The target is L17A, a eukaryotic ribosomal protein. The site is a patch of beta strands bordered by loops and short helices, and the binder is a nanobody.

Target sequence: MSSGAQGTKFRISLGLPTGALLNCADNTGARNLFIVAVKGSGTHLNRLPAASLGDMVMATVKKGKPELRKKILPCIVVRQAKPWRRKDGVFLYFEDNAGVIANPKGEMKGSAITGPVGKECADLWPRVASNSGVVV

Starting binder: QVQLQESGGGLVQPGGSLRLSCAASGLTISGYLMSWYRQAPGKERELVATTSPGGDYTQYADSVKGRFTISRDNAKNTVSLQMNSLKPEDTAVYYCNLIILGRGSVNEYWGQGTQVTVSS

Here is the predicted structure of the unmutated complex.
Amino acid sequence: MSSGAQGTKFRISLGLPTGALLNCADNTGARNLFIVAVKGSGTHLNRLPAASLGDMVMATVKKGKPELRKKILPCIVVRQAKPWRRKDGVFLYFEDNAGVIANPKGEMKGSAITGPVGKECADLWPRVASNSGVVV
Amino acid sequence: QVQLQESGGGLVQPGGSLRLSCAASGLTISGYLMSWYRQAPGKERELVATTSPGGDYTQYADSVKGRFTISRDNAKNTVSLQMNSLKPEDTAVYYCNLIILGRGSVNEYWGQGTQVTVSS
């Protein structure tokens, strides 16, 4: 018996390495998020670490409120520009890369998300889903 | 058990230099996010410099950019902060920080801190 969780088996194309810049889609006062760490580096030869839709990353804020720029913050990727394949064979992509600031448990610092949120992200993170207006 | 120990702090005149070092034990630092923070009396702790797990990117607070350099030495299991052109506003306790991002969690470790005082 498997847990059946959406994200447990099906991989999303990895579009967001360390150094990538995200728009900040929440209302915390951060305008962008610069990825400084992603999960899962170093376990496979020649595999470059990168994040995809629904992943938690560590980021810094390059533009935004001064208090946010003094920290390294967990963030959840809510939109990915690199196309990815869903189980039904459909390819999707967003016009931008975007993230929201959260704590390590996935509770958002902000209360609202601007623009759509990918379903893979909303399925993994209930607090992101509840703050989302449009899930695609 | 993971431990971080800072060293290299002290008293220095304005315009001087110091090199801080952070020795890690209980794990190998390669592949982890390493940072320096500082906290001046009566102020909140603030990020000073960070180096990505792969070492691909370094970032600095605006107030120290061009004067401070973060570096790793994976063979010695240390991260260092070279501080040049020191100013009185750089006076603070400096802390080494390590973040592990994995297994659905974020684990954060701090050193005890080392005092840097810039005064004539």
């Amino acid at each position: 018996m498997s847990s059946g969780a959406q994200g447990t088996k099906f991989r999303i194309s990895l579009g967001l390495p360390t150094g990538a810049l995200l728009n900040c889609a929440d209302n915390t006062g951060a305008r962008n998020l610069f990825i400084v760490a992603v999960k899962g580096s170093g376990t496979h030869l020649n595999r470059l670490p990168a994040a995809s839709l629904g992943d938690m990353v560590m980021a810094t804020v390059k533009k935004g409120k001064p208090e946010l720029r003094k920290k390294i913050l967990p963030c959840i990727v809510v939109r990915q520009a690199k196309p990815w394949r869903r189980k039904d064979g459909v390819f999707l992509y967003f016009e931008d890369n975007a993230g929201v600031i959260a704590n390590p448990k996935g509770e958002m610092k902000g209360s609202a998300i601007t623009g759509p949120v990918g379903k893979e992200c909303a399925d993994l993170w209930p607090r992101v889903a509840s703050n989302s207006g449009v899930v695609v | 058990q993971v431990q971080l120990q800072e060293s290299g702090g002290g008293l220095v005149q304005p315009g001087g230099s110091l090199r801080l070092s952070c020795a890690a034990s209980g794990l190998t630092i390669s592949g982890y996010l390493m940072s320096w923070y500082r906290q001046a009396p009566g102020k909140e702790r603030e990020l000073v410099a960070t180096t990505s797990p792969g070492g691909d990117y370094t970032q600095y607070a605006d107030s120290v950019k061009g004067r401070f350099t973060i570096s790793r030495d994976n063979a010695k299991n240390t991260v260092s902060l070279q501080m040049n052109s020191l100013k009185p506003e750089d006076t603070a306790v400096y802390y080494c920080n390590l973040i592990i991002l994995g297994r659905g969690s974020v684990n954060e470790y701090w050193g005890q801190g080392t005092q840097v005082t810039v005064s004539s």

All structures and outcomes here come from computational prediction rather than measurement. Numbering runs sequentially along each chain, not by an antibody scheme.

At the start, the binder's CDR3 lies over target M58, CDR1 rests on V36 and A37, CDR2 meets F34, and the framework touches K70 and I72. Each round is made from, and compared with, the parent sequence, meaning the best design so far.

## Round 1: L101S

Binder L101, in CDR3, lies against target V38, K39, M56, V57 and M58. With serine there, predicted affinity worsens greatly. The variant has no reliable binding pose, probably because a small polar side chain cannot cover this largely hydrophobic patch. Leucine stays.

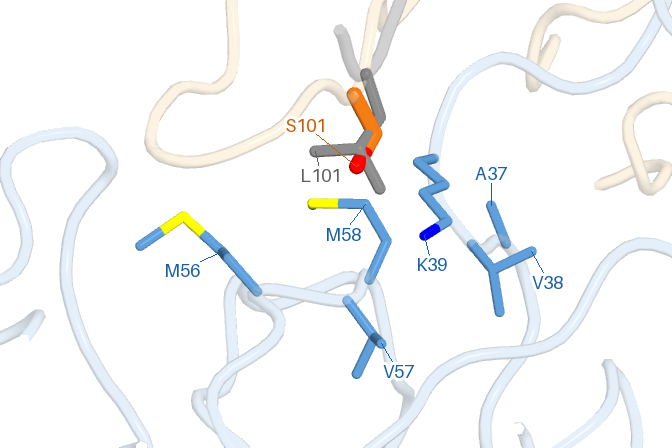
L101S, with the old side chain gray, the new one orange, and target residues including V38, M56 and M58 blue. Throughout, dashed lines are the polar contacts of just the one model drawn; the discussion ignores those that don't recur across predictions.

## Round 2: Y57H

Binder Y57, in CDR2, rests on target T18, G19 and F34. With Y57H installed, the design is expected to be an inferior binder. Histidine touches F34 and V36 instead, and in the shifted pose binder L33 loses target V36 and I72. The larger ring may help seat this parent sequence, which stands.

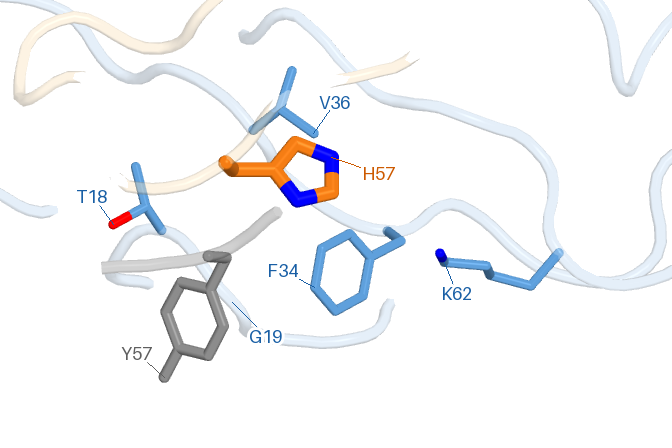
Y57H beside target T18, G19, F34 and V36.

## Round 3: G31R, T58I, G102L, E108Q

Binder G31 in CDR1 grazes target S41, and G102 in CDR3 grazes K39, while binder T58 and E108 make no lasting contact. I'd call the set about neutral for predicted binding. R31 reaches target G42, but the others remain peripheral, which may explain the small effect. None is kept.

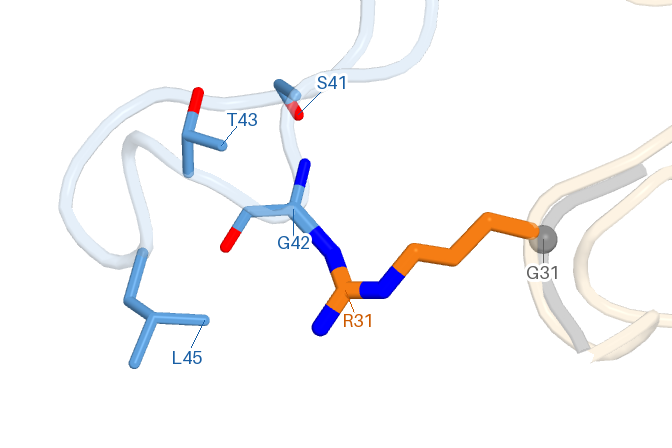
G31R near target S41, G42 and T43.

## Round 4: Y57H, I99L, G104P, V106L

Y57H returns with changes in CDR3, where binder I99 and V106 contact target M58, V106 also meets P104, and G104 skims K39 and P104. Together they sharply decrease predicted affinity and are dropped. H57 hydrogen bonds to the target T18 backbone and L106 keeps valine's partners, but L99 scarcely reaches M58 and binder Q59 loses its hydrogen bond to target T60. Either loss could contribute.

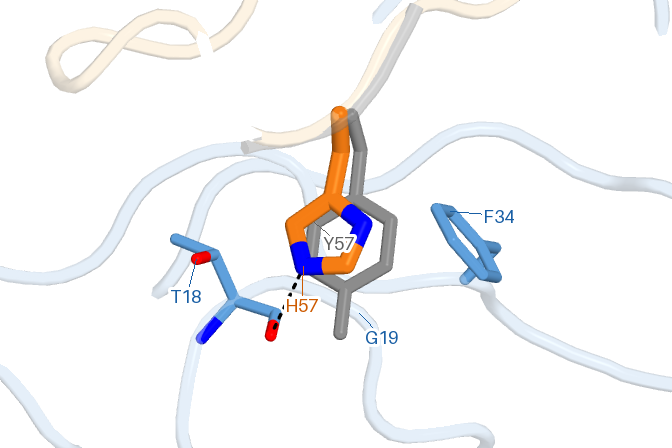
Y57H with target T18, G19 and F34.

## Round 5: G31Q, L33Y, S52V, P53S

Binder L33, in CDR1, sits among target V36, A37, M58 and I72, and P53, in CDR2, rests on A37. Binder G31 and S52 make only glancing contact. The prediction is greatly reduced binding, so the parent sequence stands. No dependable pose emerges. Tyrosine may be too bulky for leucine's space, though its effect is not isolated.

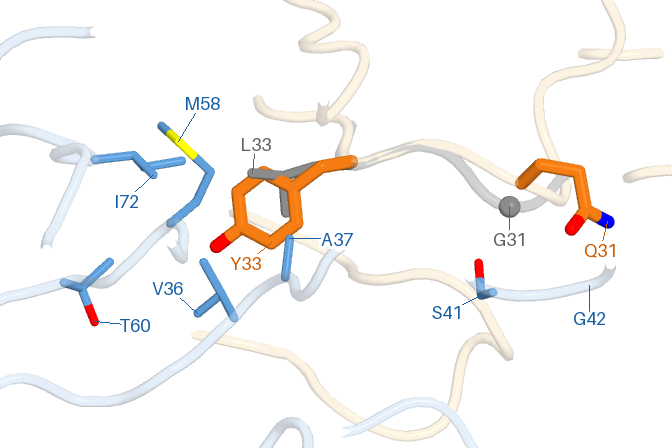
L33Y and G31Q laid onto the parent's pose, near target V36, A37, S41, M58 and I72.

## Round 6: P53M, Y57P, I99M, L101R

The old residues cover target A37 and F34 from CDR2 and the M58 patch from CDR3. Predicted affinity worsens greatly, and the set is discarded. The binder cannot be placed with confidence. A charge on the hydrophobic patch and a proline restricting the CDR2 backbone are both plausible causes.

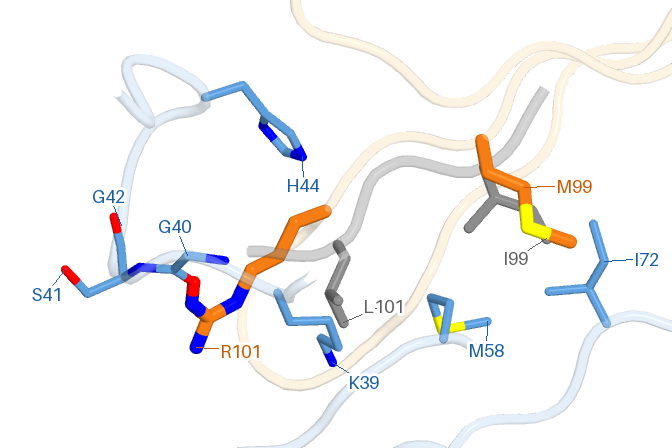
L101R and I99M with target K39, S41, M58 and I72.

## Round 7: P53A, I99W, L101D, V106I

Binder P53 meets target A37, while I99, L101 and V106 surround target M58. With these changes installed, the design is predicted to be a far inferior binder and is set aside. Its pose is uncertain. Burying aspartate is generally costly, and tryptophan may crowd M58.

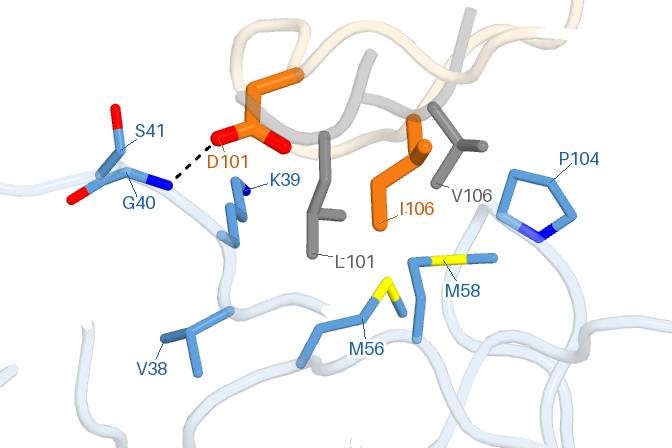
L101D and V106I with target V38, M56, M58 and P104.

## Round 8: I99P, L101V, G102N, V106L

The same CDR3 cluster around target M58 changes, along with binder G102 beside target K39. I'd call this a heavy loser for predicted binding, and nothing carries forward. There is no trustworthy pose to inspect, but proline may distort the loop while valine shortens its reach.

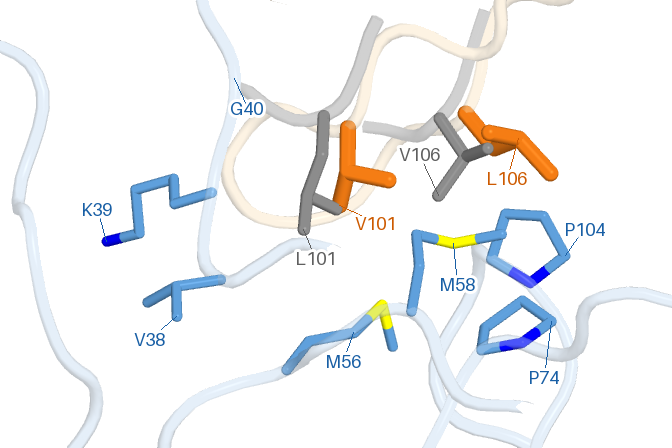
L101V and V106L with target V38, M56, M58 and P104.

## Round 9: L33A, Y57H, I99V, L101V

Each side chain shrinks, with binder L33, I99 and L101 starting on target M58 and Y57 on T18, G19 and F34. The changes decrease predicted affinity and are not kept. A33 only brushes target V36 and A37, H57 loses T18, and V101 gains A37 but loses M56 and V57. V99 still holds M58. Thinner packing overall is the likely cost.

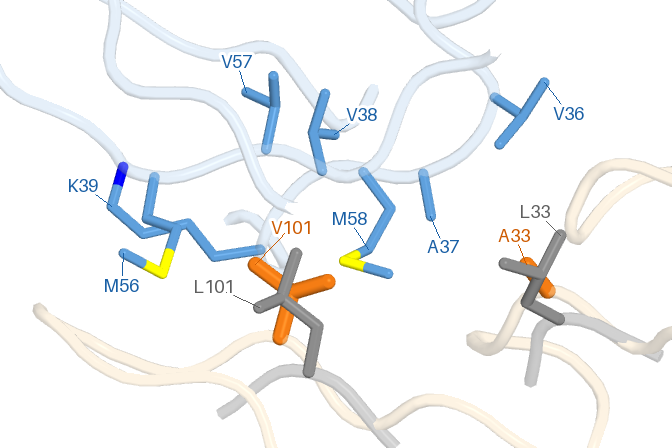
L101V and L33A over target V36, A37, V38 and M58.

## Round 10: S30R, G31R, D56R, G104L

These binder positions lie at the rim: S30 and D56 have no steady partner, G31 grazes target S41, and G104 skims K39 and P104. The prediction is enhanced binding, and this becomes the parent sequence.

L104 now lies against target W125 and R31 against G42, while R30 makes faint contact and R56 nothing steady. Leucine on an aromatic ring is an appealing explanation, since R31 reaches G42 in round 3 without a net gain, but no change is tested alone.

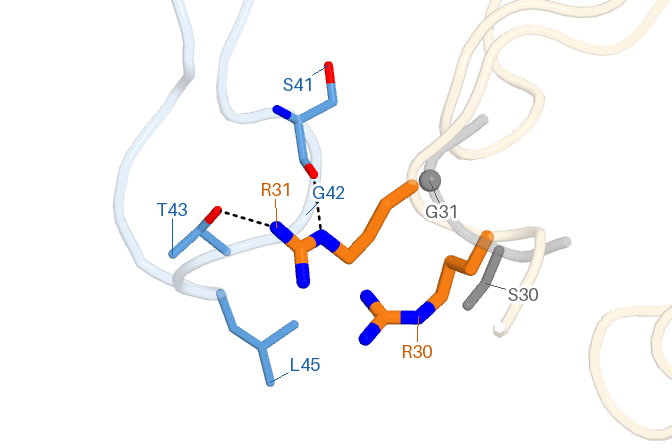
G31R and S30R near target S41, G42, T43 and L45.

## Round 11: Q59S

Binder Q59, in CDR2, leans on target F34 and T60 and hydrogen bonds to T60. With serine, predicted affinity worsens greatly, so glutamine stays. S59 merely grazes target K62. It is still polar, but apparently too short to supply either the bond or the packing.

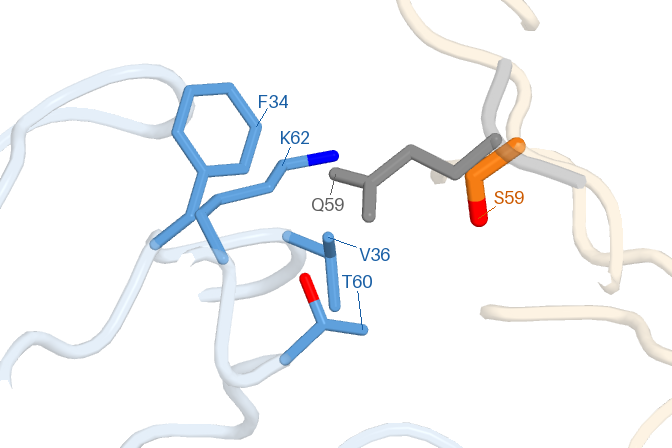
Q59S beside target F34, T60 and K62.

## Round 12: P53I

Binder P53 now contacts target A37 and S41. With P53I installed, the design is expected to bind less well. Isoleucine keeps S41 but loses A37, suggesting that proline's compact ring or the turn it sets suits this spot. Proline is retained.

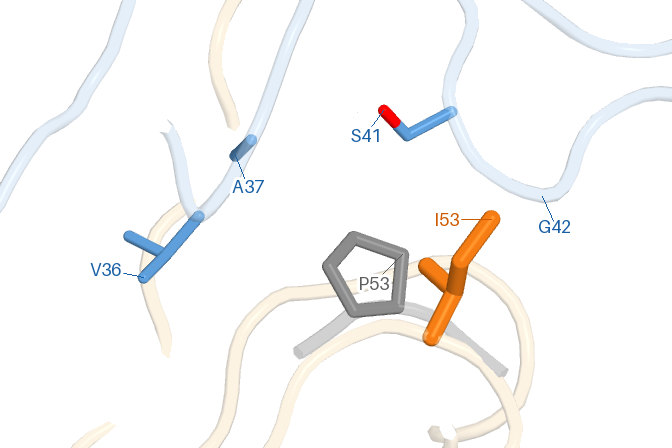
P53I beside target A37 and S41.

## Round 13: L101I

Binder L101 now covers target A37, V38, M56, V57 and M58. I'd call L101I a winner for predicted binding, and it enters the parent sequence. Isoleucine trades M56 for K39, and binder V106 gains a backbone hydrogen bond with target P104, although the framework loses a hydrogen bond to target K70 and a salt bridge to R69. Branching nearer the backbone may seat CDR3 better while preserving its hydrophobic bulk.

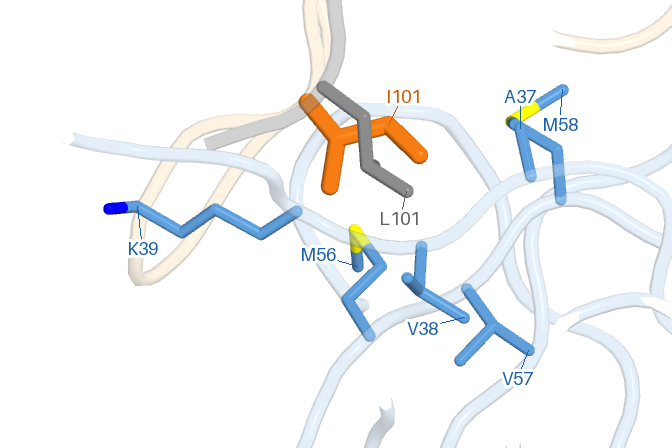
L101I over target A37, V38, K39, M56, V57 and M58.

## Round 14: Y57H, I99V, G102L, S105G

Binder Y57 rests on target T18, G19 and F34, and I99 on M58. Binder G102 skims target K39, and S105 skims M56 and P104. Together the changes increase predicted affinity, and all carry forward.

H57 gives up F34 but hydrogen bonds to the T18 backbone, V99 keeps M58, and L102 and G105 touch only lightly. Binder S52 and L47 gain hydrogen bonds to the target backbone at V36 and K70, respectively. Since Y57H alone is unfavorable in round 2, and its T18 bond also forms in round 4, the benefit probably depends on the surrounding sequence.

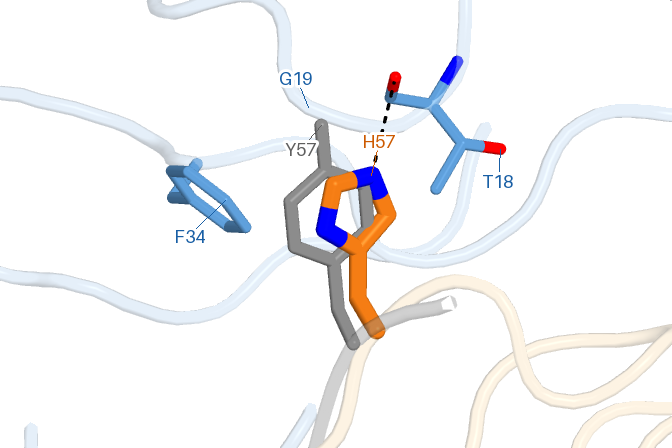
Y57H near target T18, G19 and F34.

## Round 15: S35T, R103S, L104M, V106I

Binder S35, in CDR1, grazes target I72. In CDR3, R103 bonds to the target G7 backbone, L104 covers L124 and W125, and V106 meets M56, M58 and P104. The prediction is essentially unchanged binding, so the parent sequence stands. M104 and I106 keep the same partners, T35 settles against I72, and S103 hydrogen bonds to K39. These positions seem to tolerate such exchanges.

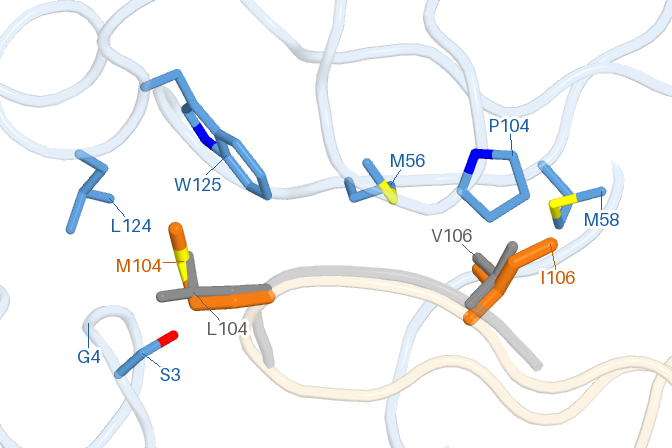
V106I and L104M with target M56, M58, P104, L124 and W125.

## Round 16: I101T

Binder I101 spans target A37, V38, K39, V57 and M58. With threonine, predicted affinity worsens, so isoleucine stays. T101 retains only V38 and K39, and the hydrogen bonds from binder S52 and V106 disappear. Threonine branches as isoleucine does, so the shortfall probably lies in its smaller size and polar hydroxyl.

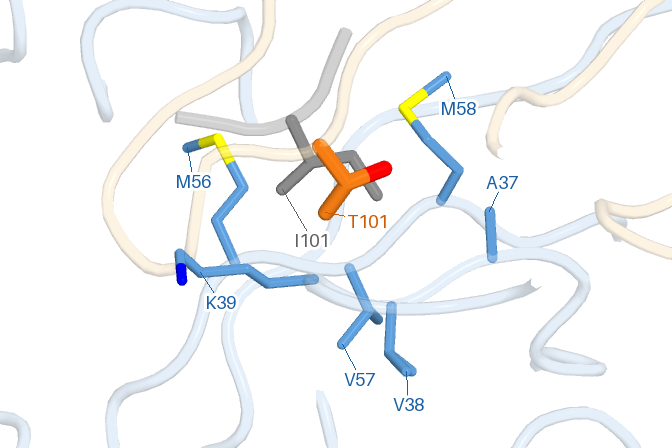
I101T over target V38, K39, V57 and M58.

## Round 17: R30P, R31N, H57N, I101V

Binder R30 grazes target G42, R31 contacts T43, H57 holds T18 and G19, and I101 covers the M58 patch. With these changes installed, the design is predicted to be an inferior binder and is dropped. P30, N31 and N57 make only faint contact, and V101 loses V57 and M58. Shorter side chains seem to loosen both rim and center.

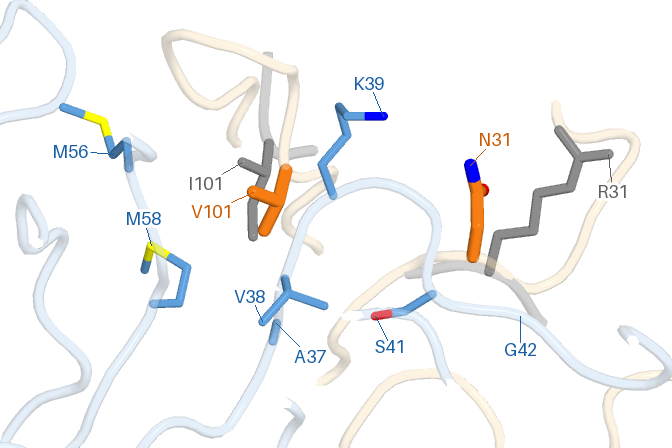
I101V and R31N with target A37, V38, K39, S41 and M58.

## Round 18: R56E, V99I, I101V, E108Q

Binder R56 now lies against target L48, V99 and I101 share M58, and E108 skims P104. I'd call this set a loser for predicted binding, and it is not kept. E56 and Q108 have no steady partner, I99 keeps M58, and V101 again loses V57 and M58. That recurring loss suggests valine is too short, though the other changes may contribute.

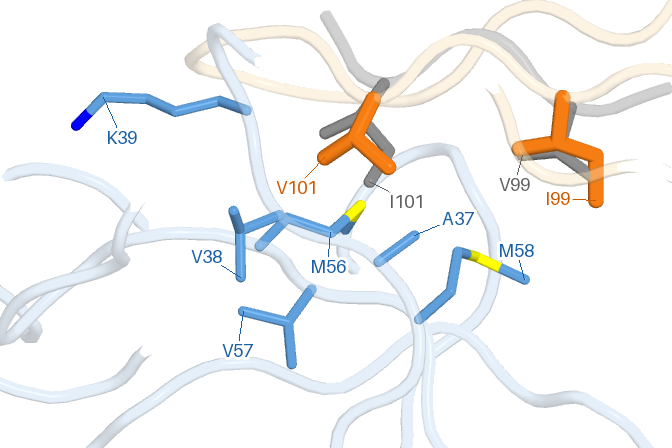
I101V and V99I over target A37, V38, V57 and M58.

## What this target wants

The best design comes from round 14 and is predicted to bind far better than the start. It carries S30R, G31R, D56R, Y57H, I99V, L101I, G102L, G104L and S105G.

Final binder: QVQLQESGGGLVQPGGSLRLSCAASGLTIRRYLMSWYRQAPGKERELVATTSPGGRHTQYADSVKGRFTISRDNAKNTVSLQMNSLKPEDTAVYYCNLVIILRLGVNEYWGQGTQVTVSS

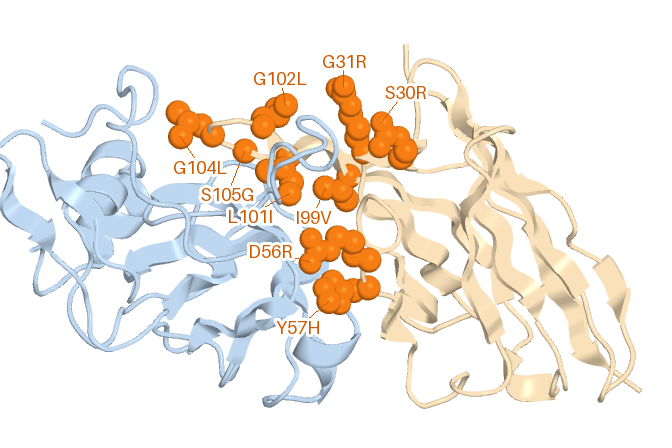
The final complex, with the target pale blue, the binder pale orange, and side chains that differ from the start as orange spheres.

The predictions favor an aliphatic cluster around target M58, built from binder L33, valine or isoleucine at 99 and 106, and above all position 101. There isoleucine does best, followed by leucine. In CDR2 they favor Q59, long enough to lean on target F34 and bond to T60, and P53 against target A37. Position 57 suits a ring near target T18 and G19, with histidine favored only in combination.

At the rim, the better designs place leucine or methionine at binder 104 against target L124 and W125, and arginine at 31 by the G42 and T43 loop. Framework E46 and L47 meet the target's K70 to I72 stretch, though neither is varied.

The predictions argue against small polar residues at binder 101, shortening Q59, and replacing P53 with isoleucine. Charge or valine at 101, and tyrosine or alanine at 33, also look unfavorable, but that evidence comes only from combined changes.